Biochemist: The site on this target, a three-helix bundle dimerization domain-containing protein from the Terrabacteria group, mixes greasy side chains with charged ones, mostly arginines. How does a nanobody cover the former while accommodating the latter, which are costly to take out of water?

The target sequence is: MTAESTASNHVLMPSSDEIRRLEELPDRLAQRFPAISTWTITTIVHEVHHGFDGRPVREFVPLLVERVAARQLVSAVR

The starting nanobody is: QWQLVESGGGLVQAGGSLRLSCTASGFTVSDYIMAWYRQTAGNEREWVAFIEDPGDIRYAKSVKGRFTISRDNAKNTVYLQMNSLKPEDTAVYYCATLEFNEAELNSTLYWGQGTPVTVSS

Folding the sequences together gives this model.
Amino acid sequence: MTAESTASNHVLMPSSDEIRRLEELPDRLAQRFPAISTWTITTIVHEVHHGFDGRPVREFVPLLVERVAARQLVSAVR
Amino acid sequence: QWQLVESGGGLVQAGGSLRLSCTASGFTVSDYIMAWYRQTAGNEREWVAFIEDPGDIRYAKSVKGRFTISRDNAKNTVYLQMNSLKPEDTAVYYCATLEFNEAELNSTLYWGQGTPVTVSS
Repeated sequence: MTAESTASNHVLMPSSDEIRRLEELPDRLAQRFPAISTWTITTIVHEVHHGFDGRPVREFVPLLVERVAARQLVSAVR
Repeated sequence: QWQLVESGGGLVQAGGSLRLSCTASGFTVSDYIMAWYRQTAGNEREWVAFIEDPGDIRYAKSVKGRFTISRDNAKNTVYLQMNSLKPEDTAVYYCATLEFNEAELNSTLYWGQGTPVTVSS
């Protein structure tokens, strides 16, 4: 990829630690929502995570993605 | 209105321990993400730890295994127990709370005044 962003990497690209924490989320959520397929959970996590693209405060992103995704999963069970 | 007041900082020798406290007023700590940050001169504030109900606790790599964040809801207070302190832990430590707007996915940090910690060799 030769197209470097004019913005800082921290604003436009998740860190490796952020990515690792996000990769843990589908399995953790599946334990809380066993009636929902892992494919659906993973899809929701990725969609929610994309909503944080470009946000500058990154250290809470995995926590906030989990919170938002869990709320959507609660609604799907009901 | 909302206030965060840190205390417990001071001078300690390397290998020692300190417990920092952050008492909130105007809101209930269990309803919000509570965090500790630290800042050395000339640098940006560095995230140290956060705690969220129901018990999601995370630490920065540099402090994991040595620092423990906890909460006392009856006192509306969050703690940072700092063990095995190193000179590189010398910083001003800030308590913070995160206001999150889920509809816009916007986060804002609100800060206390800070409590200085010096770890001498």

Structural biologist: All structures and binding changes here are computed by a model that scores predicted interfaces; none is measured. Numbering runs sequentially along each chain, without an antibody scheme. Initially, binder Ile33, Phe50 and Leu98 gather around target Phe60, while the CDR3 loop reaches target Phe52, Leu64 and Val68. Each candidate is compared with the best so far, the working design.

Biochemist: What does L109F do? That CDR3 leucine rests on target Phe60.

Structural biologist: Predicted affinity falls, and no reliable pose emerges. The rigid ring may fit this space less well than leucine.

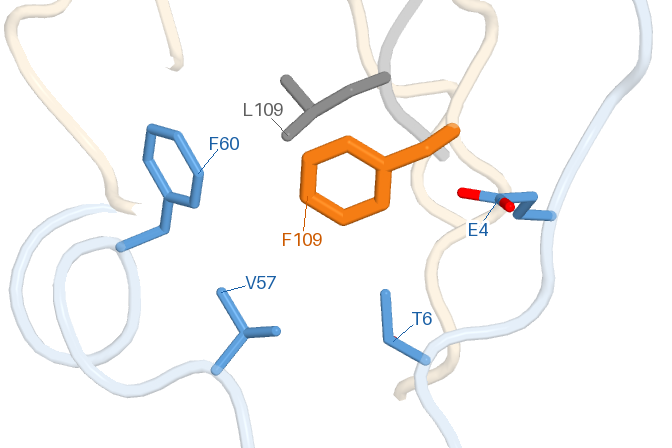
L109F, with the old side chain in gray, the new one in orange, and target Glu4, Thr6, Val57 and Phe60 in blue. Dashes in these pictures mark polar contacts in a single prediction; a bond that most other predictions lack is treated as absent in the text.

Biochemist: And D56W? In CDR2, Asp56 touches target Leu63 and sits near the like charge of target Glu66.

Structural biologist: This candidate is inferior by the score, and its placement is uncertain. Tryptophan's bulk may cost more than removing the repulsion saves.

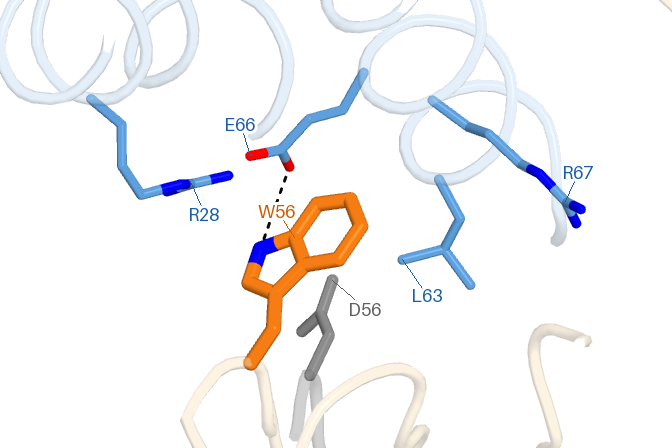
D56W beside target Arg28, Leu63, Glu66 and Arg67.

Biochemist: Pro54 in CDR2 has no steady target contact. What happens with P54E?

Structural biologist: Predicted affinity rises, and this becomes the working design. Glu54 only grazes target Arg67, but binder Asp53 gains a salt bridge to that arginine, and binder Arg58 no longer lies near target Arg28. The benefit may be indirect, with the loop settling differently once proline's backbone constraint is gone.

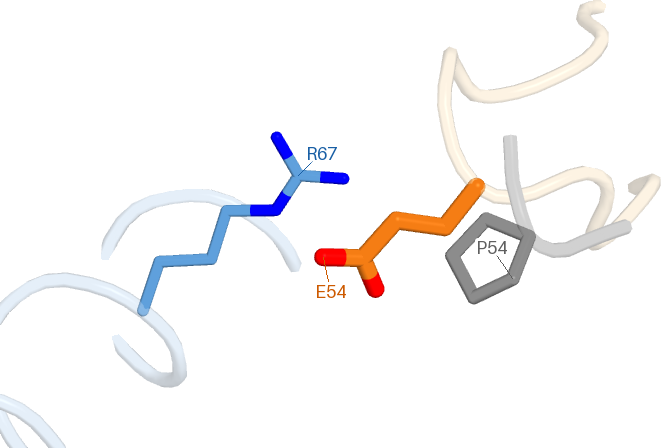
P54E near target Arg67, with the old binder laid onto the new pose.

Biochemist: How about I33Y, where the CDR1 isoleucine lies against target Phe60 and Leu63?

Structural biologist: Predicted affinity is far lower. No trustworthy arrangement shows why, but a longer ring with a hydroxyl plausibly crowds this nonpolar contact.

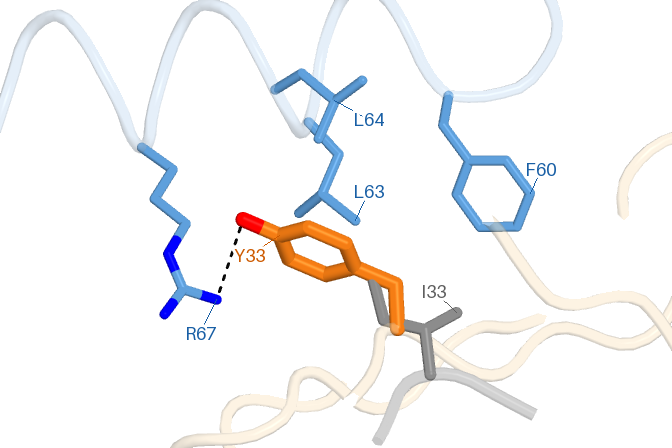
I33Y with target Phe60, Leu63, Leu64 and Arg67.

Biochemist: Take F100V+E104Y in CDR3. Phe100 contacts target Phe52, Leu64 and Val68, and the Glu104 backbone hydrogen-bonds to target Arg55.

Structural biologist: The pair is predicted to be very harmful, and the new contacts are unresolved. Valine may leave a hydrophobic space underfilled, though this candidate cannot separate the two edits.

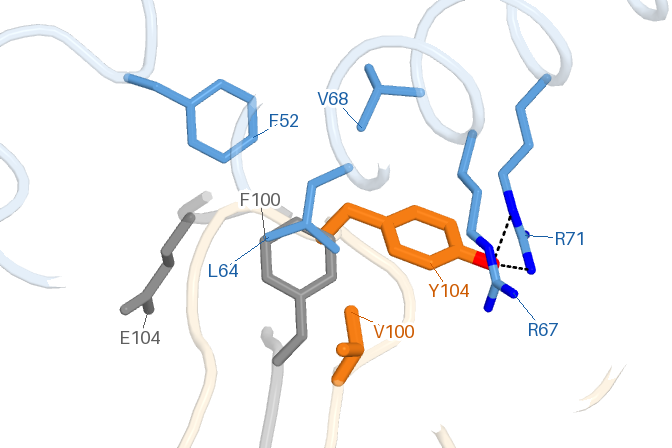
F100V+E104Y with target Phe52, Leu64, Arg67, Val68 and Arg71.

Biochemist: What of D53T+F100L? It replaces the same ring, along with the CDR2 aspartate that pairs with target Arg67.

Structural biologist: It is far inferior by the score, with no dependable pose. Threonine cannot form a salt bridge and leucine offers less surface than phenylalanine, so either loss could matter.

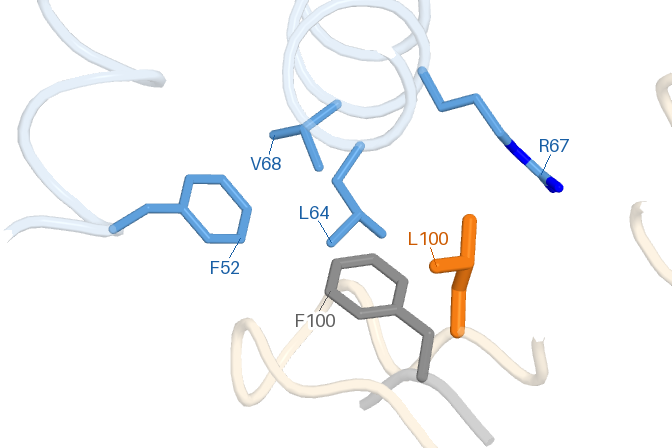
F100L among target Phe52, Leu64, Arg67 and Val68.

Biochemist: Binder Glu52, in CDR2, touches target Leu63 and forms a salt bridge with target Arg67. How does E52V fare?

Structural biologist: Predicted affinity is about the same, so the working design stays. Valine keeps the Leu63 contact, while the bridges from binder positions 52 and 53 both disappear. Perhaps those charge pairs only just repay the cost of shedding water.

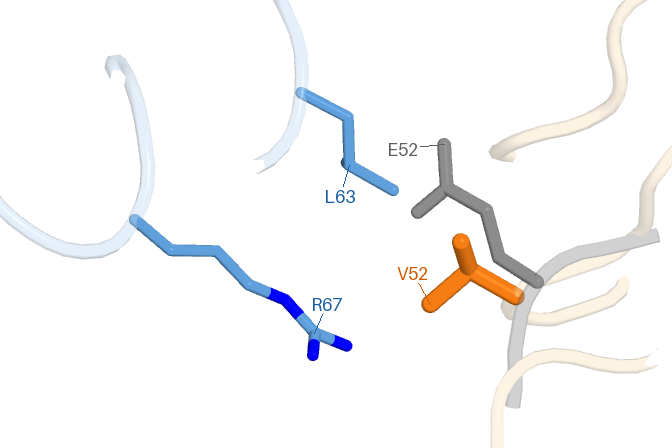
E52V next to target Leu63 and Arg67.

Biochemist: And L98I+E104Q? In CDR3, Leu98 meets target Phe60, and Glu104 has that backbone bond to target Arg55.

Structural biologist: Together they lower predicted affinity. Both contacts survive, and binder Ala35 closes on Phe60. However, binder Trp47 loses target Glu59, and binder Tyr37 switches its hydrogen bond to that glutamate's backbone. The framework may sit less well, but neither edit can be singled out.

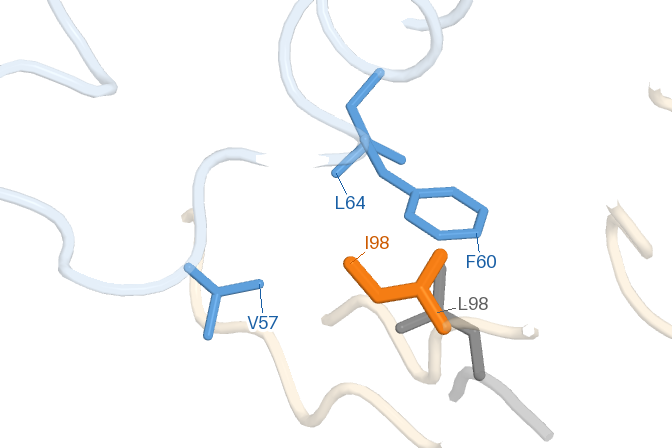
L98I with target Val57, Phe60 and Leu64.

Biochemist: What about F100L alone, at the contact with target Phe52, Leu64 and Val68?

Structural biologist: Predicted affinity falls sharply, and the binder cannot be placed with confidence. This edit is thus sufficient for a large loss without D53T. Leucine is hydrophobic too, so I infer that the ring's size and flat shape matter.

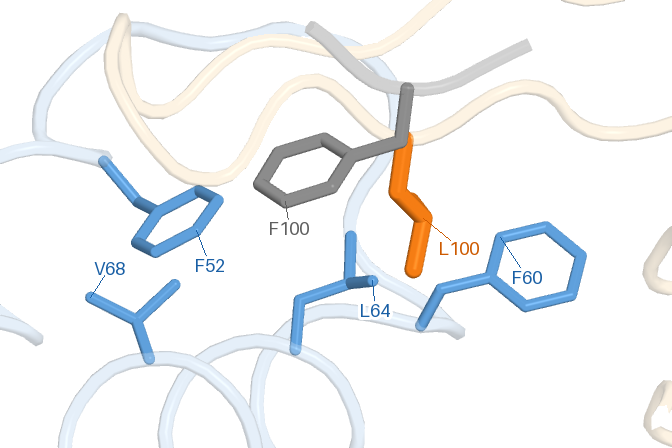
F100L laid onto the earlier design's pose, with target Phe52, Phe60, Leu64 and Val68.

Biochemist: Leu105 in CDR3 lies on target Gly51 and Phe52, its backbone bonded to target Arg55. What does L105F give?

Structural biologist: A much lower predicted affinity, without a settled pose. Glycine lets a neighbor come close to the helix backbone, where there may be room for leucine but not for a ring.

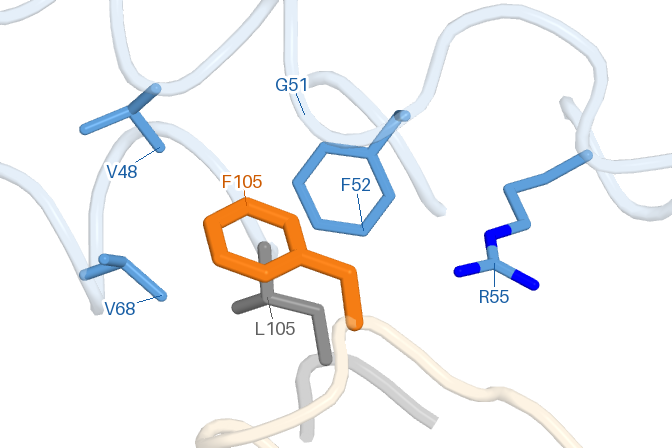
L105F beside target Val48, Gly51, Phe52, Arg55 and Val68.

Biochemist: Consider A35F+D53N. Ala35 in CDR1 now just brushes target Phe60, and binder Asp53 pairs with target Arg67.

Structural biologist: That combination is predicted to be strongly harmful, and its geometry is unclear. Since the Asp53 bridge vanishes harmlessly with E52V, I suspect crowding by the new ring, although nothing isolates it.

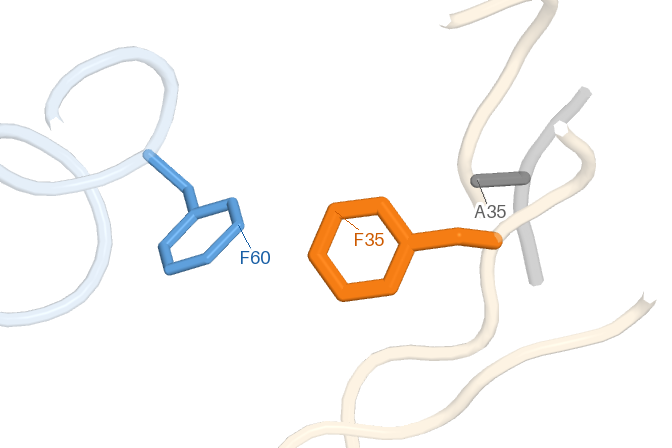
A35F with target Phe60.

Biochemist: What about S107I? This CDR3 serine makes only glancing contact with target Leu64.

Structural biologist: The candidate is superior by the score, so S107I joins P54E in the working design. Isoleucine nestles against target Val57 and Leu64, probably burying nonpolar surface that the small, polar serine leaves uncovered.

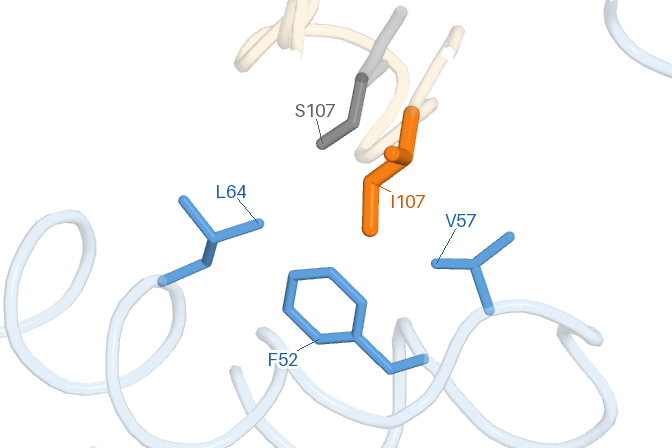
S107I among target Phe52, Val57 and Leu64.

Biochemist: And F100D, exchanging the ring on target Phe52, Leu64 and Val68 for an acid?

Structural biologist: Predicted affinity falls steeply, with no credible pose to inspect. Aspartate presumably gives up the packing and brings a charge into greasy surroundings.

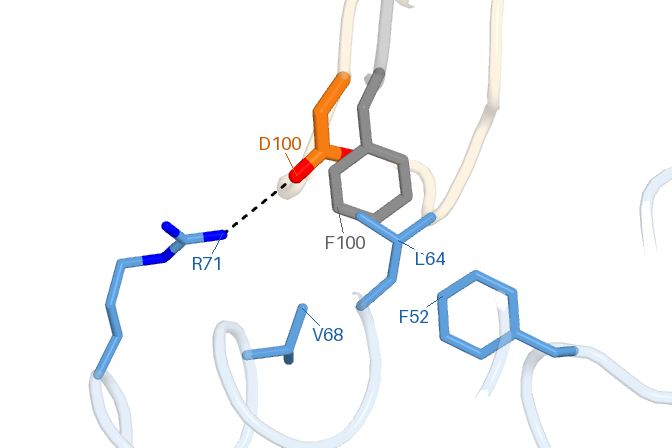
F100D with target Phe52, Leu64, Val68 and Arg71.

Biochemist: How does R58Y+Y110V compare? Arg58 in CDR2 sits near the like charge of target Arg21, and Tyr110 in CDR3 leans on target Thr2 and Ala3.

Structural biologist: It is inferior by the score. The binder shifts, with Tyr58 lying against Arg21 and Val110 finding no steady partner. The shift or the lost packing may outweigh the relief from repulsion, but the two edits' effects are entangled.

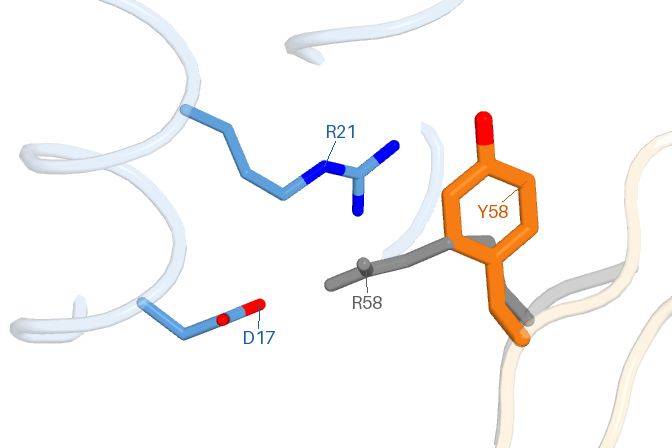
R58Y near target Asp17 and Arg21.

Biochemist: Binder Leu109 now touches target Val57 and Phe60 and shares a backbone hydrogen bond with target Glu4. What follows from L109R?

Structural biologist: Predicted affinity is far lower. Arginine keeps Val57 and gains a salt bridge with target Glu59, but loses Phe60 and the backbone bond. Taken with L109F, this suggests that leucine's particular nonpolar shape is worth more here than an added charge pair.

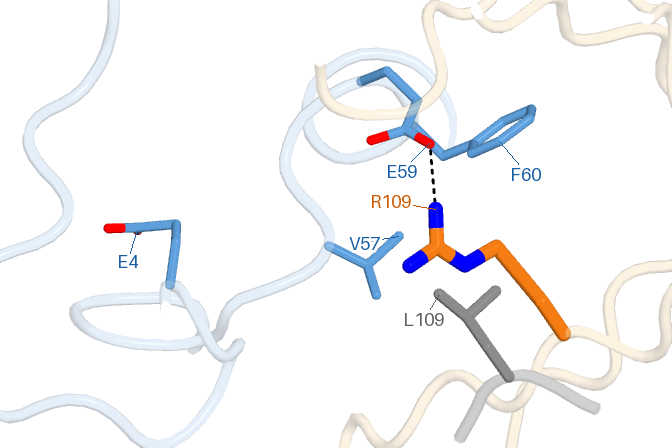
L109R with target Glu4, Val57, Glu59 and Phe60.

Biochemist: And Y110F, removing the hydroxyl from the binder ring on target Thr2 and Ala3?

Structural biologist: It is predicted to be harmless but brings no gain, so tyrosine stays. Phenylalanine holds no steady target contact, which suggests that this packing near the target's N-terminus contributes little.

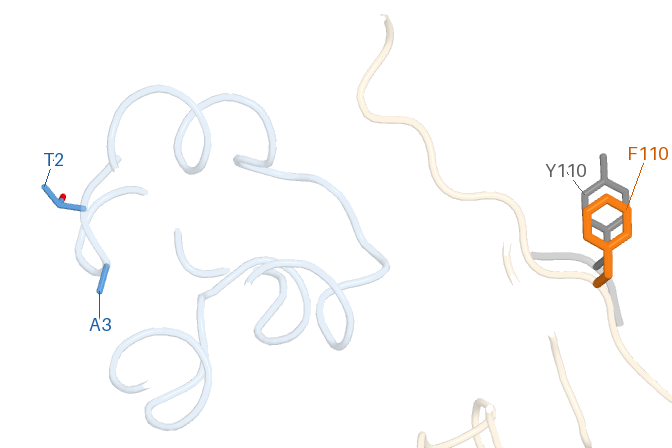
Y110F beside target Thr2 and Ala3.

Biochemist: What about E52S+D56T in CDR2? Glu52 still touches target Leu63 and bridges to target Arg67, while Asp56 now lacks a steady contact.

Structural biologist: Predicted affinity is higher, and both edits enter the working design. Ser52 lightly touches Leu63 and Arg67, and Thr56 skims Leu63. Binder Ala35 settles onto target Phe60; binder Lys61 moves away from target Arg20, though binder Lys64 approaches target Arg21. Small neutral residues may permit closer seating, but the contacts offer no clear explanation, and neither edit earns the credit alone.

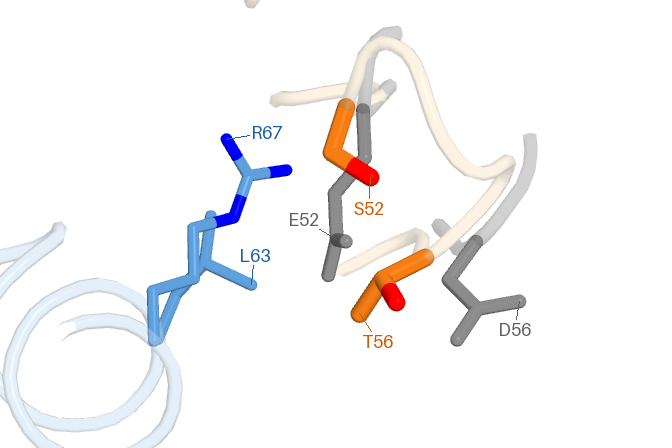
E52S+D56T with target Leu63 and Arg67.

Biochemist: Binder Glu54 now forms its own salt bridge with target Arg67. What does E54G do?

Structural biologist: Predicted affinity is essentially unchanged, and glutamate stays. Glycine has no steady contact, so the bridge appears dispensable. That fits the idea that P54E helps mainly by removing proline.

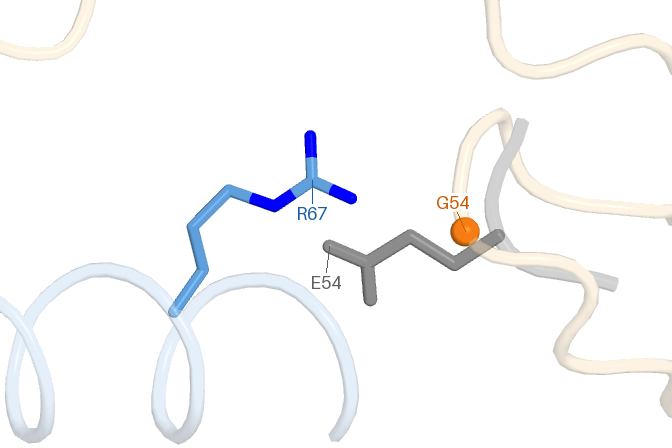
E54G near target Arg67.

Biochemist: Which design ranks highest overall?

Structural biologist: The one carrying E52S+P54E+D56T+S107I. It is far superior to the start by the score, and its interface is predicted with moderate confidence.

Its sequence is: QWQLVESGGGLVQAGGSLRLSCTASGFTVSDYIMAWYRQTAGNEREWVAFISDEGTIRYAKSVKGRFTISRDNAKNTVYLQMNSLKPEDTAVYYCATLEFNEAELNITLYWGQGTPVTVSS

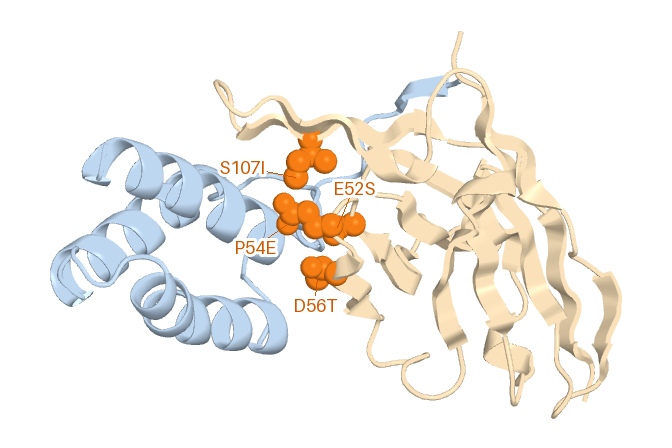
The whole final complex, with the target pale blue, the binder pale orange, and side chains that differ from the start as orange spheres.

Biochemist: So what does this target want from a binder?

Structural biologist: The predictions favor closely fitted hydrophobic cover. That means binder Phe100 against target Phe52, Leu64 and Val68, with aliphatic side chains nearby: Leu105 over target Gly51, Ile107 on target Val57 and Leu64, and Leu109 and Ile33 at target Phe60. Binder Ala35, Phe50 and Leu98 complete that cover, though no candidate isolates their contributions.

Around it, the model retains polar links from binder Tyr37 to target Glu59, binder Glu102 to target Arg71, and the CDR3 backbone to target Arg55. In CDR2, it favors small neutral residues at 52 and 56 together, and glutamate or glycine over proline at 54; individual bridges to target Arg67 seem negotiable.

The predictions argue against shrinking binder Phe100, putting charge at 100 or 109, and placing aromatic rings at 33, 56, 105, 109 or possibly 35. They favor nonpolar side chains whose shape matches the space available.